# Reshaping a nanobody against a bacterial ABM domain-containing protein

On the target, a bacterial ABM domain-containing protein, the nanobody covered a helical surface of charged and hydrophobic residues, along with neighbouring strands and a short loop. All structures were modelled, and whether a change helped, harmed or maintained binding was computed rather than measured.

Target: MTYGCIVSMKTTPGSRDEVVAILLGAADGLPAAGCDAYVVGLADDDDVTIWVTEVWRSKEHHDASLELPEARAAMGKAMPLLTGEFTKQELAIAGGLGL

Starting nanobody: EVQLVESGGGLVQPGGSLTLSCAASGSIGSFNAMAWYRQAPGKKRELVAGILDDGTISYADSVKGRFTISRDNAKNSVYLQMNSLRAEDTAVYYCAVIDLLEYKITHWGQGTLVTVSS

The predicted pose of the binder on its target:
């Protein structure tokens, strides 16, 4: 089953661009891990919220990717820049343009 | 039903050292981080240091070089060695477990007070 999720996170003030750079810098290995889309967005109503939309071959591919050394390193770099306020919505992907 | 028990807080002079310990009373699962947060009077709680279950370490800039985090996965315990303490390190320190799959803090400790005063 093609898996999707939409994640929000909040940064400490002034840190949003740095976290975006960390997330995008870690994205190079995601296609090989089974990621079909990885979209990082900036909320338009504040300066601390980042939204990430992801599409994966399966939930198992997504969950396994979080154990990759590159993903773990990105988590460590980003952690002190984040407030701990997260949301996550999981999706069964019905299809989409560009997929 | 996991409980986090902190210890090691106290009163210390500037330049001194303390070691904080936190033990989980049961299984915290896999794919987590254990972390120390602190809250000074009138301020928001902030991350001090975190350590993932694979040993990946993260520090706030304000403590880098002075504090060292470590964990013992077999004991579900995390430690914070605090050296070269300053007055601005005075806070209640909280142990936390972060579930990295669910993207949330699942457990908080009750906190241990660290006071740095001459």
């Amino acid at each position: 089953m093609t898996y999707g999720c939409i994640v929000s996170m909040k940064t400490t003030p002034g840190s949003r661009d740095e976290v975006v750079a960390i997330l995008l810098g870690a994205a190079d290995g995601l296609p090989a891990a089974g990621c079909d889309a990885y979209v990082v967005g900036l909320a338009d109503d504040d300066d601390v919220t980042i939204w990430v939309t992801e599409v994966w071959r399966s939930k198992e591919h997504h969950d396994a990717s979080l154990e990759l050394p590159e993903a773990r390193a990105a988590m460590g770099k980003a952690m002190p820049l984040l407030t701990g306020e997260f949301t996550k919505q999981e999706l069964a992907i019905a299809g989409g343009l560009g997929l | 039903e996991v409980q986090l028990v902190e210890s090691g807080g106290g009163l210390v002079q500037p330049g001194g050292s303390l070691t904080l310990s936190c033990a989980a009373s049961g299984s915290i699962g896999s794919f987590n981080a254990m972390a120390w947060y602190r809250q000074a009077p009138g301020k928001k709680r902030e991350l001090v240091a975190g350590i993932l279950d694979d040993g990946t370490i993260s520090y706030a800039d304000s403590v880098k070089g002075r504090f060292t985090i470590s964990r013992d996965n077999a004991k579900n315990s995390v430690y914070l060695q605090m050296n070269s303490l300053r007055a601005e390190d005075t806070a209640v320190y909280y142990c936390a477990v972060i579930d990295l799959l669910e993207y949330k803090i699942t457990h908080w400790g009750q906190g241990t007070l660290v006071t740095v005063s001459s």

Numbering is sequential along each chain. Each variant altered the current lead, initially the starting nanobody, and changes were carried forward only where stated.

## 1. Position 54

Changing aspartate 54 to tyrosine in CDR2 brought a large predicted loss. The aspartate had packed against target Arg72 and formed a salt bridge, which neutral tyrosine cannot do. The variant could not be placed reliably on the target.

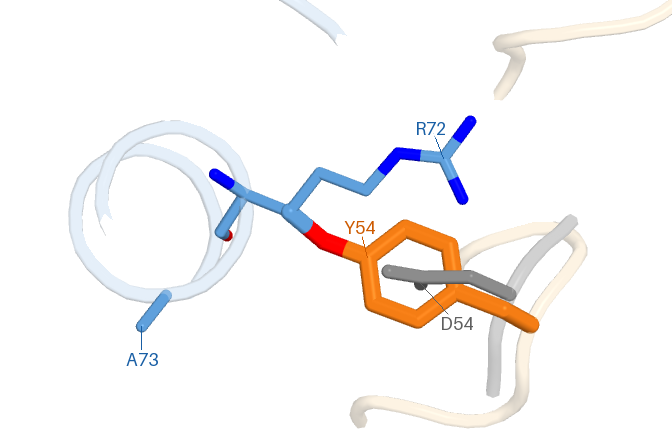
Aspartate 54 (gray) to tyrosine (orange), with target Arg72 and Ala73 (blue). Here and below, any dashes link polar atoms that lie close in one sampled model; a bond that most other predictions lack is treated as absent in the text.

## 2. Positions 58 and 59

With serine 58 to proline and tyrosine 59 to lysine in CDR2, predicted binding was much weaker. Ser58 had hydrogen-bonded to the backbone of target Gly76, while Tyr59 only grazed target Pro80. No dependable structure emerged; the missing serine hydroxyl was one possible cause.

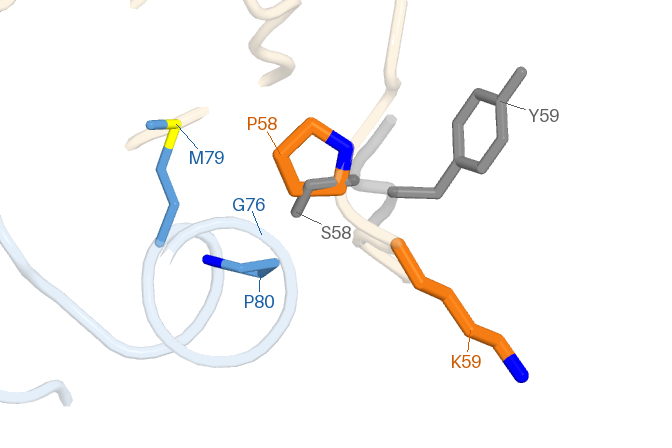
Serine 58 to proline and tyrosine 59 to lysine, with target Gly76, Met79 and Pro80.

## 3. Position 103

Tyrosine 103 to phenylalanine in CDR3 was expected to enhance affinity, and this variant became the current lead. The ring kept target Val7 and Phe86 and exchanged Lys88 for Met9. Shedding the hydroxyl probably suited this hydrophobic patch on the strands.

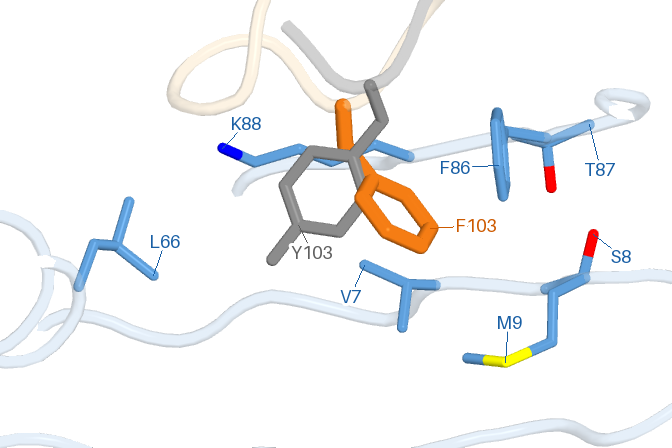
Tyrosine 103 to phenylalanine, with target Val7, Met9, Phe86 and Lys88.

## 4. Position 101

Leucine 101 to phenylalanine in CDR3 was predicted to destabilize the complex. The ring reached target Leu66, but a backbone hydrogen bond to target Lys88 disappeared, as did contact between nanobody Phe103 and target Met9. The extra bulk may have displaced the loop.

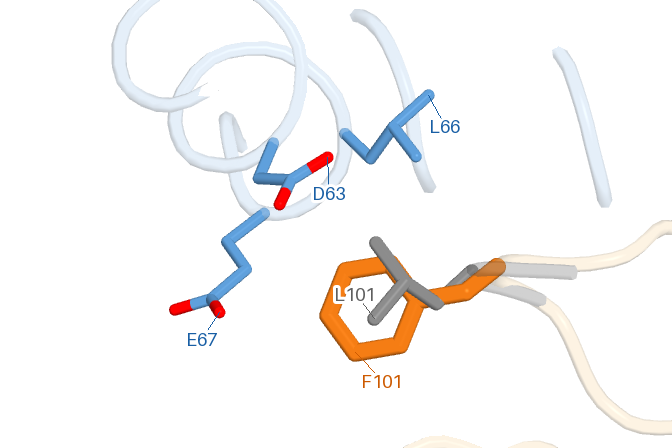
Leucine 101 to phenylalanine, with target Asp63, Leu66 and Glu67.

## 5. Positions 54 and 103

Combining aspartate 54 to arginine with phenylalanine 103 to serine was expected to reduce affinity sharply. No trustworthy pose was found. Repulsion from target Arg72, lost packing against target Val7, Met9 and Phe86, or both could have been responsible.

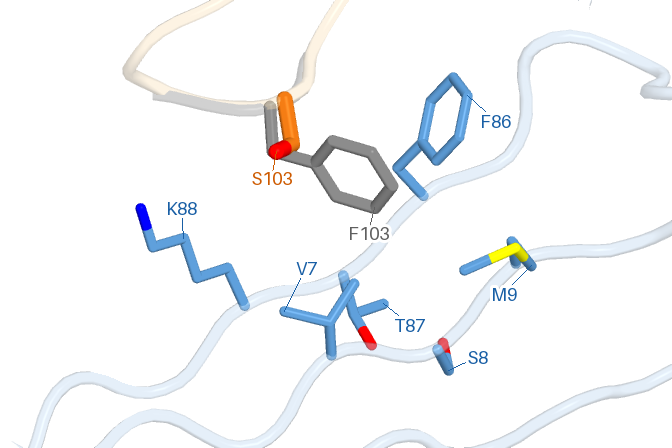
Phenylalanine 103 to serine, with target Val7, Met9 and Phe86.

## 6. Position 54

Aspartate 54 to glutamine made predicted binding far weaker and left the nanobody's placement uncertain. Glutamine is polar but longer and uncharged, suggesting that polarity alone could not replace the salt bridge to target Arg72.

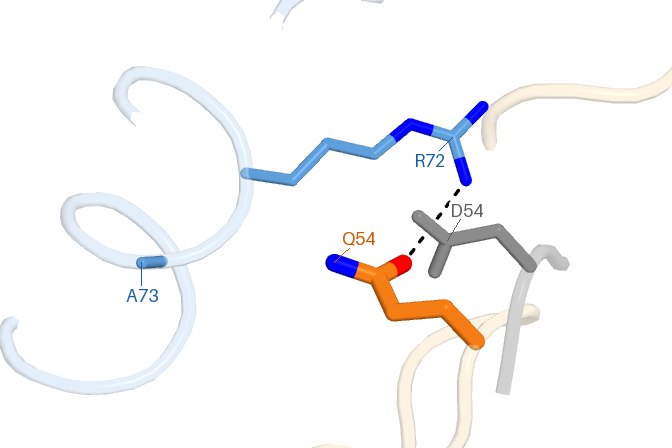
Aspartate 54 to glutamine, with target Arg72 and Ala73.

## 7. Positions 54 and 58

Aspartate 54 to glycine plus serine 58 to aspartate gave a large predicted loss, without a reliable structure. The pair removed a salt bridge to target Arg72 and put a charge where serine had rested against target Gly76 and Pro80. Either might have been costly.

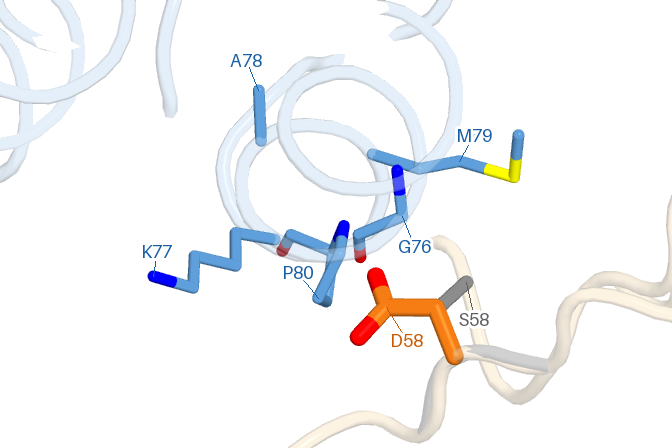
Serine 58 to aspartate, overlaid on the earlier pose, with target Gly76, Met79 and Pro80.

## 8. Position 50

Glycine 50 to leucine in CDR2 was expected to reduce affinity. Leucine packed against target Met79, which glycine had hardly reached, and nanobody Ser58 regained a hydrogen bond lost in variant 3. However, nanobody Leu52 lost target Met75, so the added volume may have disturbed the neighbouring fit.

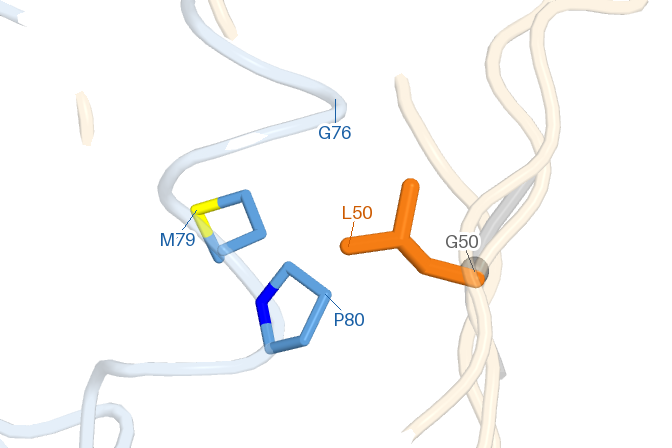
Glycine 50 to leucine, with target Gly76, Met79 and Pro80.

## 9. Position 105

After the change of isoleucine 105 to valine in CDR3, predicted binding was weaker. Isoleucine had rested on target Gly84, whereas the shorter valine made no consistent contact. Nanobody Phe103 also traded target Val7 and Met9 for Met75, suggesting that Ile105 helped position the loop.

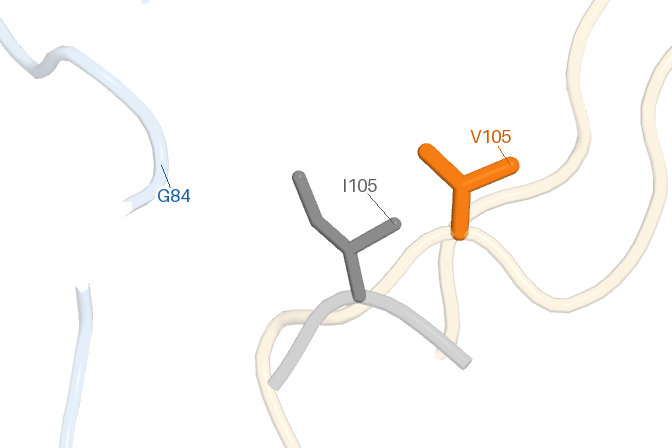
Isoleucine 105 to valine, with target Gly84.

## 10. Position 31

Phenylalanine 31 to asparagine in CDR1 produced a predicted gain and joined Phe103 in the current lead. The ring had lain against target Glu67; the amide instead hydrogen-bonded to target Arg72. A small polar group plausibly suited this charged surface better.

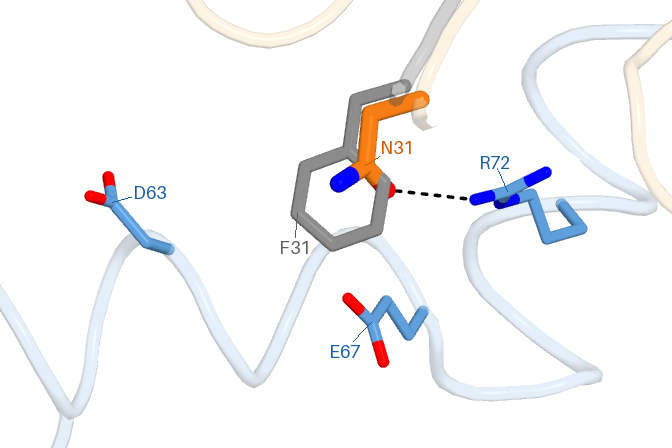
Phenylalanine 31 to asparagine, with target Asp63, Glu67 and Arg72.

## 11. Positions 54 and 101

Together, aspartate 54 to glutamate and leucine 101 to tyrosine were predicted to destabilize the complex severely, and its geometry was unresolved. Glutamate kept the charge but may have been too long for target Arg72, while tyrosine may have disrupted the backbone bond to target Lys88. Their effects could not be separated.

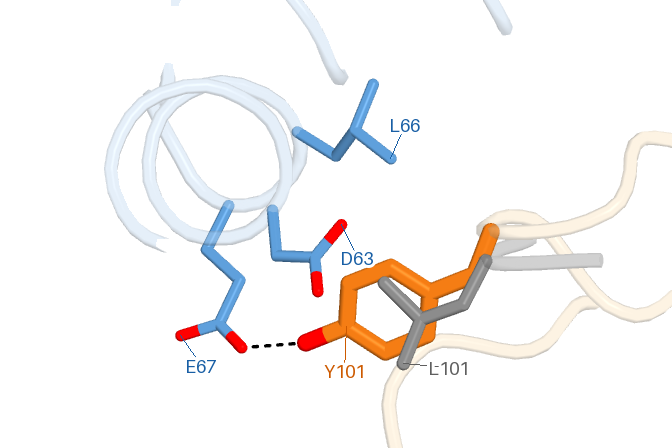
Leucine 101 to tyrosine, with target Asp63, Leu66 and Glu67.

## 12. Position 101

Leucine 101 to isoleucine left predicted binding essentially unchanged and was not kept. The similarly sized residue preserved packing on target Asp63 and the backbone bond to Lys88. An added contact with target Leu66 brought no evident benefit.

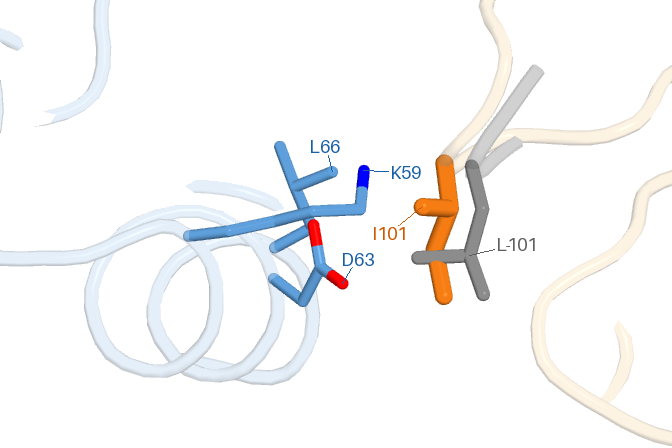
Leucine 101 to isoleucine, with target Lys59, Asp63 and Leu66.

## 13. Position 50

Glycine 50 to tyrosine was expected to reduce affinity greatly, and no convincing pose was obtained. Although glycine only brushed target Met79, this result and the leucine variant suggested little room for a large side chain.

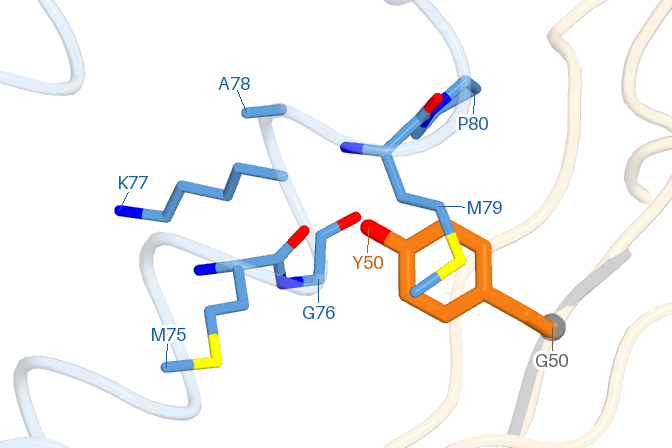
Glycine 50 to tyrosine, overlaid on the earlier pose, with target Met75, Gly76 and Met79.

## 14. Position 105

Isoleucine 105 to valine, now in a nanobody carrying Asn31, brought a large predicted loss. Contact with target Gly84 vanished again, but the contacts did not explain why the penalty was greater this time.

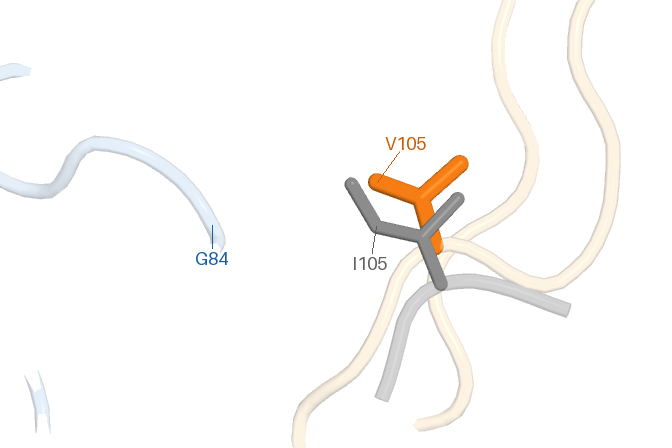
Isoleucine 105 to valine, shown with target Gly84.

## 15. Positions 33 and 57

Alanine 33 to valine in CDR1 and isoleucine 57 to leucine in CDR2 were predicted to stabilize the complex, and both entered the current lead. Valine packed against target Met79, which alanine had scarcely touched. Leucine grazed target Gly76, where isoleucine had made no lasting contact, while nanobody Leu52 lost target Met75. Better hydrophobic packing was a plausible explanation, but neither change was tested alone.

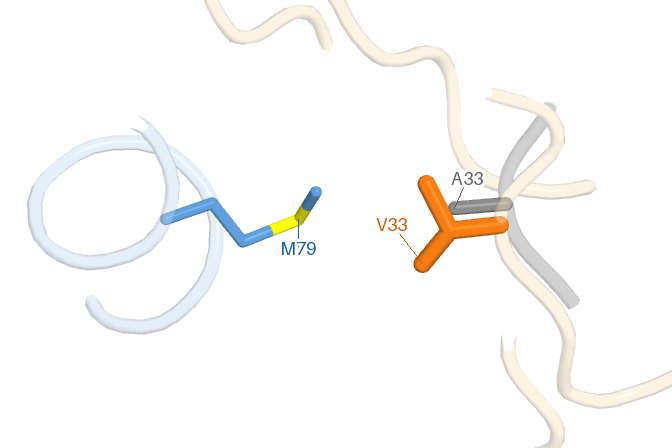
Alanine 33 to valine, with target Met79.

## 16. Position 58

With serine 58 to lysine, predicted binding became much weaker, and the complex could not be modelled confidently. Serine had sat against target Gly76 and hydrogen-bonded to its backbone. A long, charged side chain probably could not reproduce that close approach.

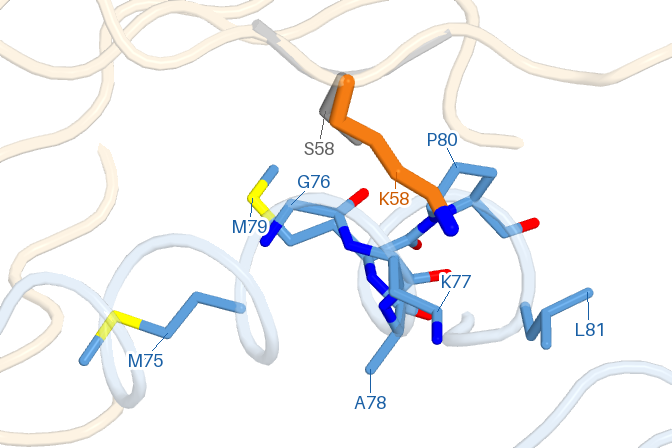
Serine 58 to lysine, overlaid on the earlier pose, with target Gly76, Lys77 and Pro80.

## 17. Positions 101 and 104

Pairing leucine 101 to isoleucine with lysine 104 to glutamate in CDR3 gave a predicted loss. Ile101 kept the bond to target Lys88 but lost Asp63, and residue 104 still only skimmed target Phe86. Nanobody Glu102 now lay near target Glu90, a possible repulsion. Because isoleucine had been neutral in an earlier lead, Glu104 was the likelier cause.

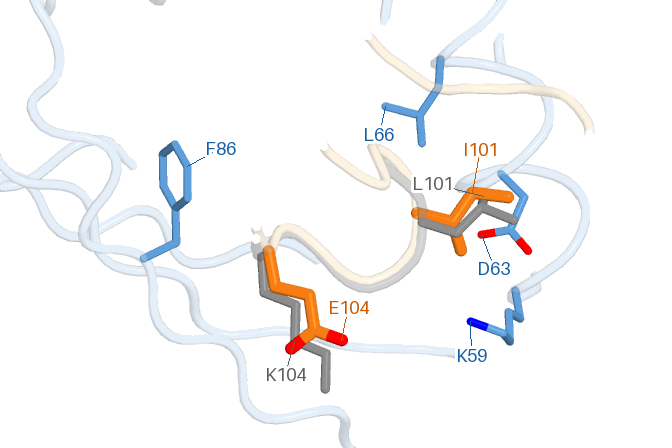
Leucine 101 to isoleucine and lysine 104 to glutamate, with target Asp63, Leu66 and Phe86.

## 18. Positions 52 and 53

Leucine 52 to isoleucine with aspartate 53 to tryptophan in CDR2 was predicted to destabilize the complex strongly. Residue 52 moved from target Arg72 to Gly76 and Met79, and tryptophan replaced a salt bridge with packing on target Arg72 and Met75. The nanobody shifted, and new framework contacts with target Thr83 and Gly84 apparently did not compensate.

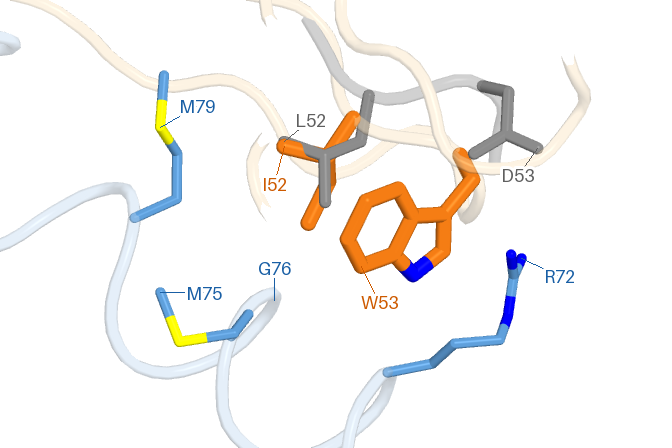
Leucine 52 to isoleucine and aspartate 53 to tryptophan, with the old nanobody overlaid on the new pose beside target Arg72, Met75, Gly76 and Met79.

## What this target wants from a binder

The best design was variant 15, carrying Asn31, Val33, Leu57 and Phe103. Its predicted binding was far stronger than the starting nanobody's, and its interface was modelled with confidence.

Final nanobody: EVQLVESGGGLVQPGGSLTLSCAASGSIGSNNVMAWYRQAPGKKRELVAGILDDGTLSYADSVKGRFTISRDNAKNSVYLQMNSLRAEDTAVYYCAVIDLLEFKITHWGQGTLVTVSS

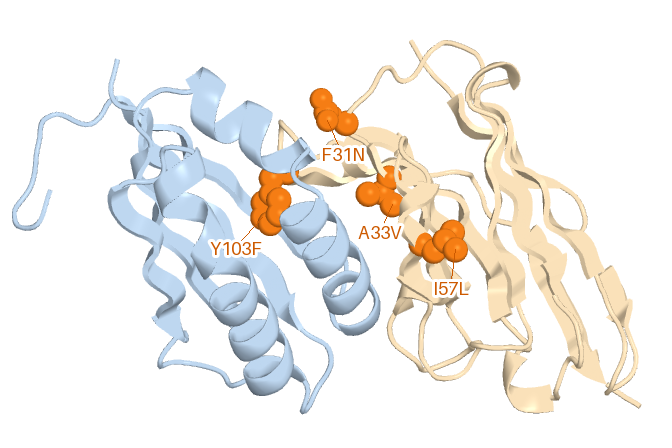
The final complex, with the target pale blue, the nanobody pale orange and side chains that differ from the start as orange spheres.

The predictions favored polar partners around target Arg72: salt bridges from nanobody Asp53 and Asp54, and a hydrogen bond from Asn31. Further along the helical surface, they favored a small hydrogen-bond donor, nanobody Ser58, against target Gly76. Aliphatic side chains covered the target's methionines, with nanobody Val33 and Leu47 on Met79 and nanobody Leu100 on Met75.

In CDR3, the preference was for phenylalanine at 103 against target Val7, Met9 and Phe86, leucine or isoleucine at 101 with its backbone bonded to target Lys88, and isoleucine at 105 to reach target Gly84.

The predictions argued against bulk at nanobody position 50, aromatic rings at 101 and shortening residue 105. Every variant that replaced nanobody Asp53, Asp54 or Ser58, alone or alongside another change, carried a large predicted loss.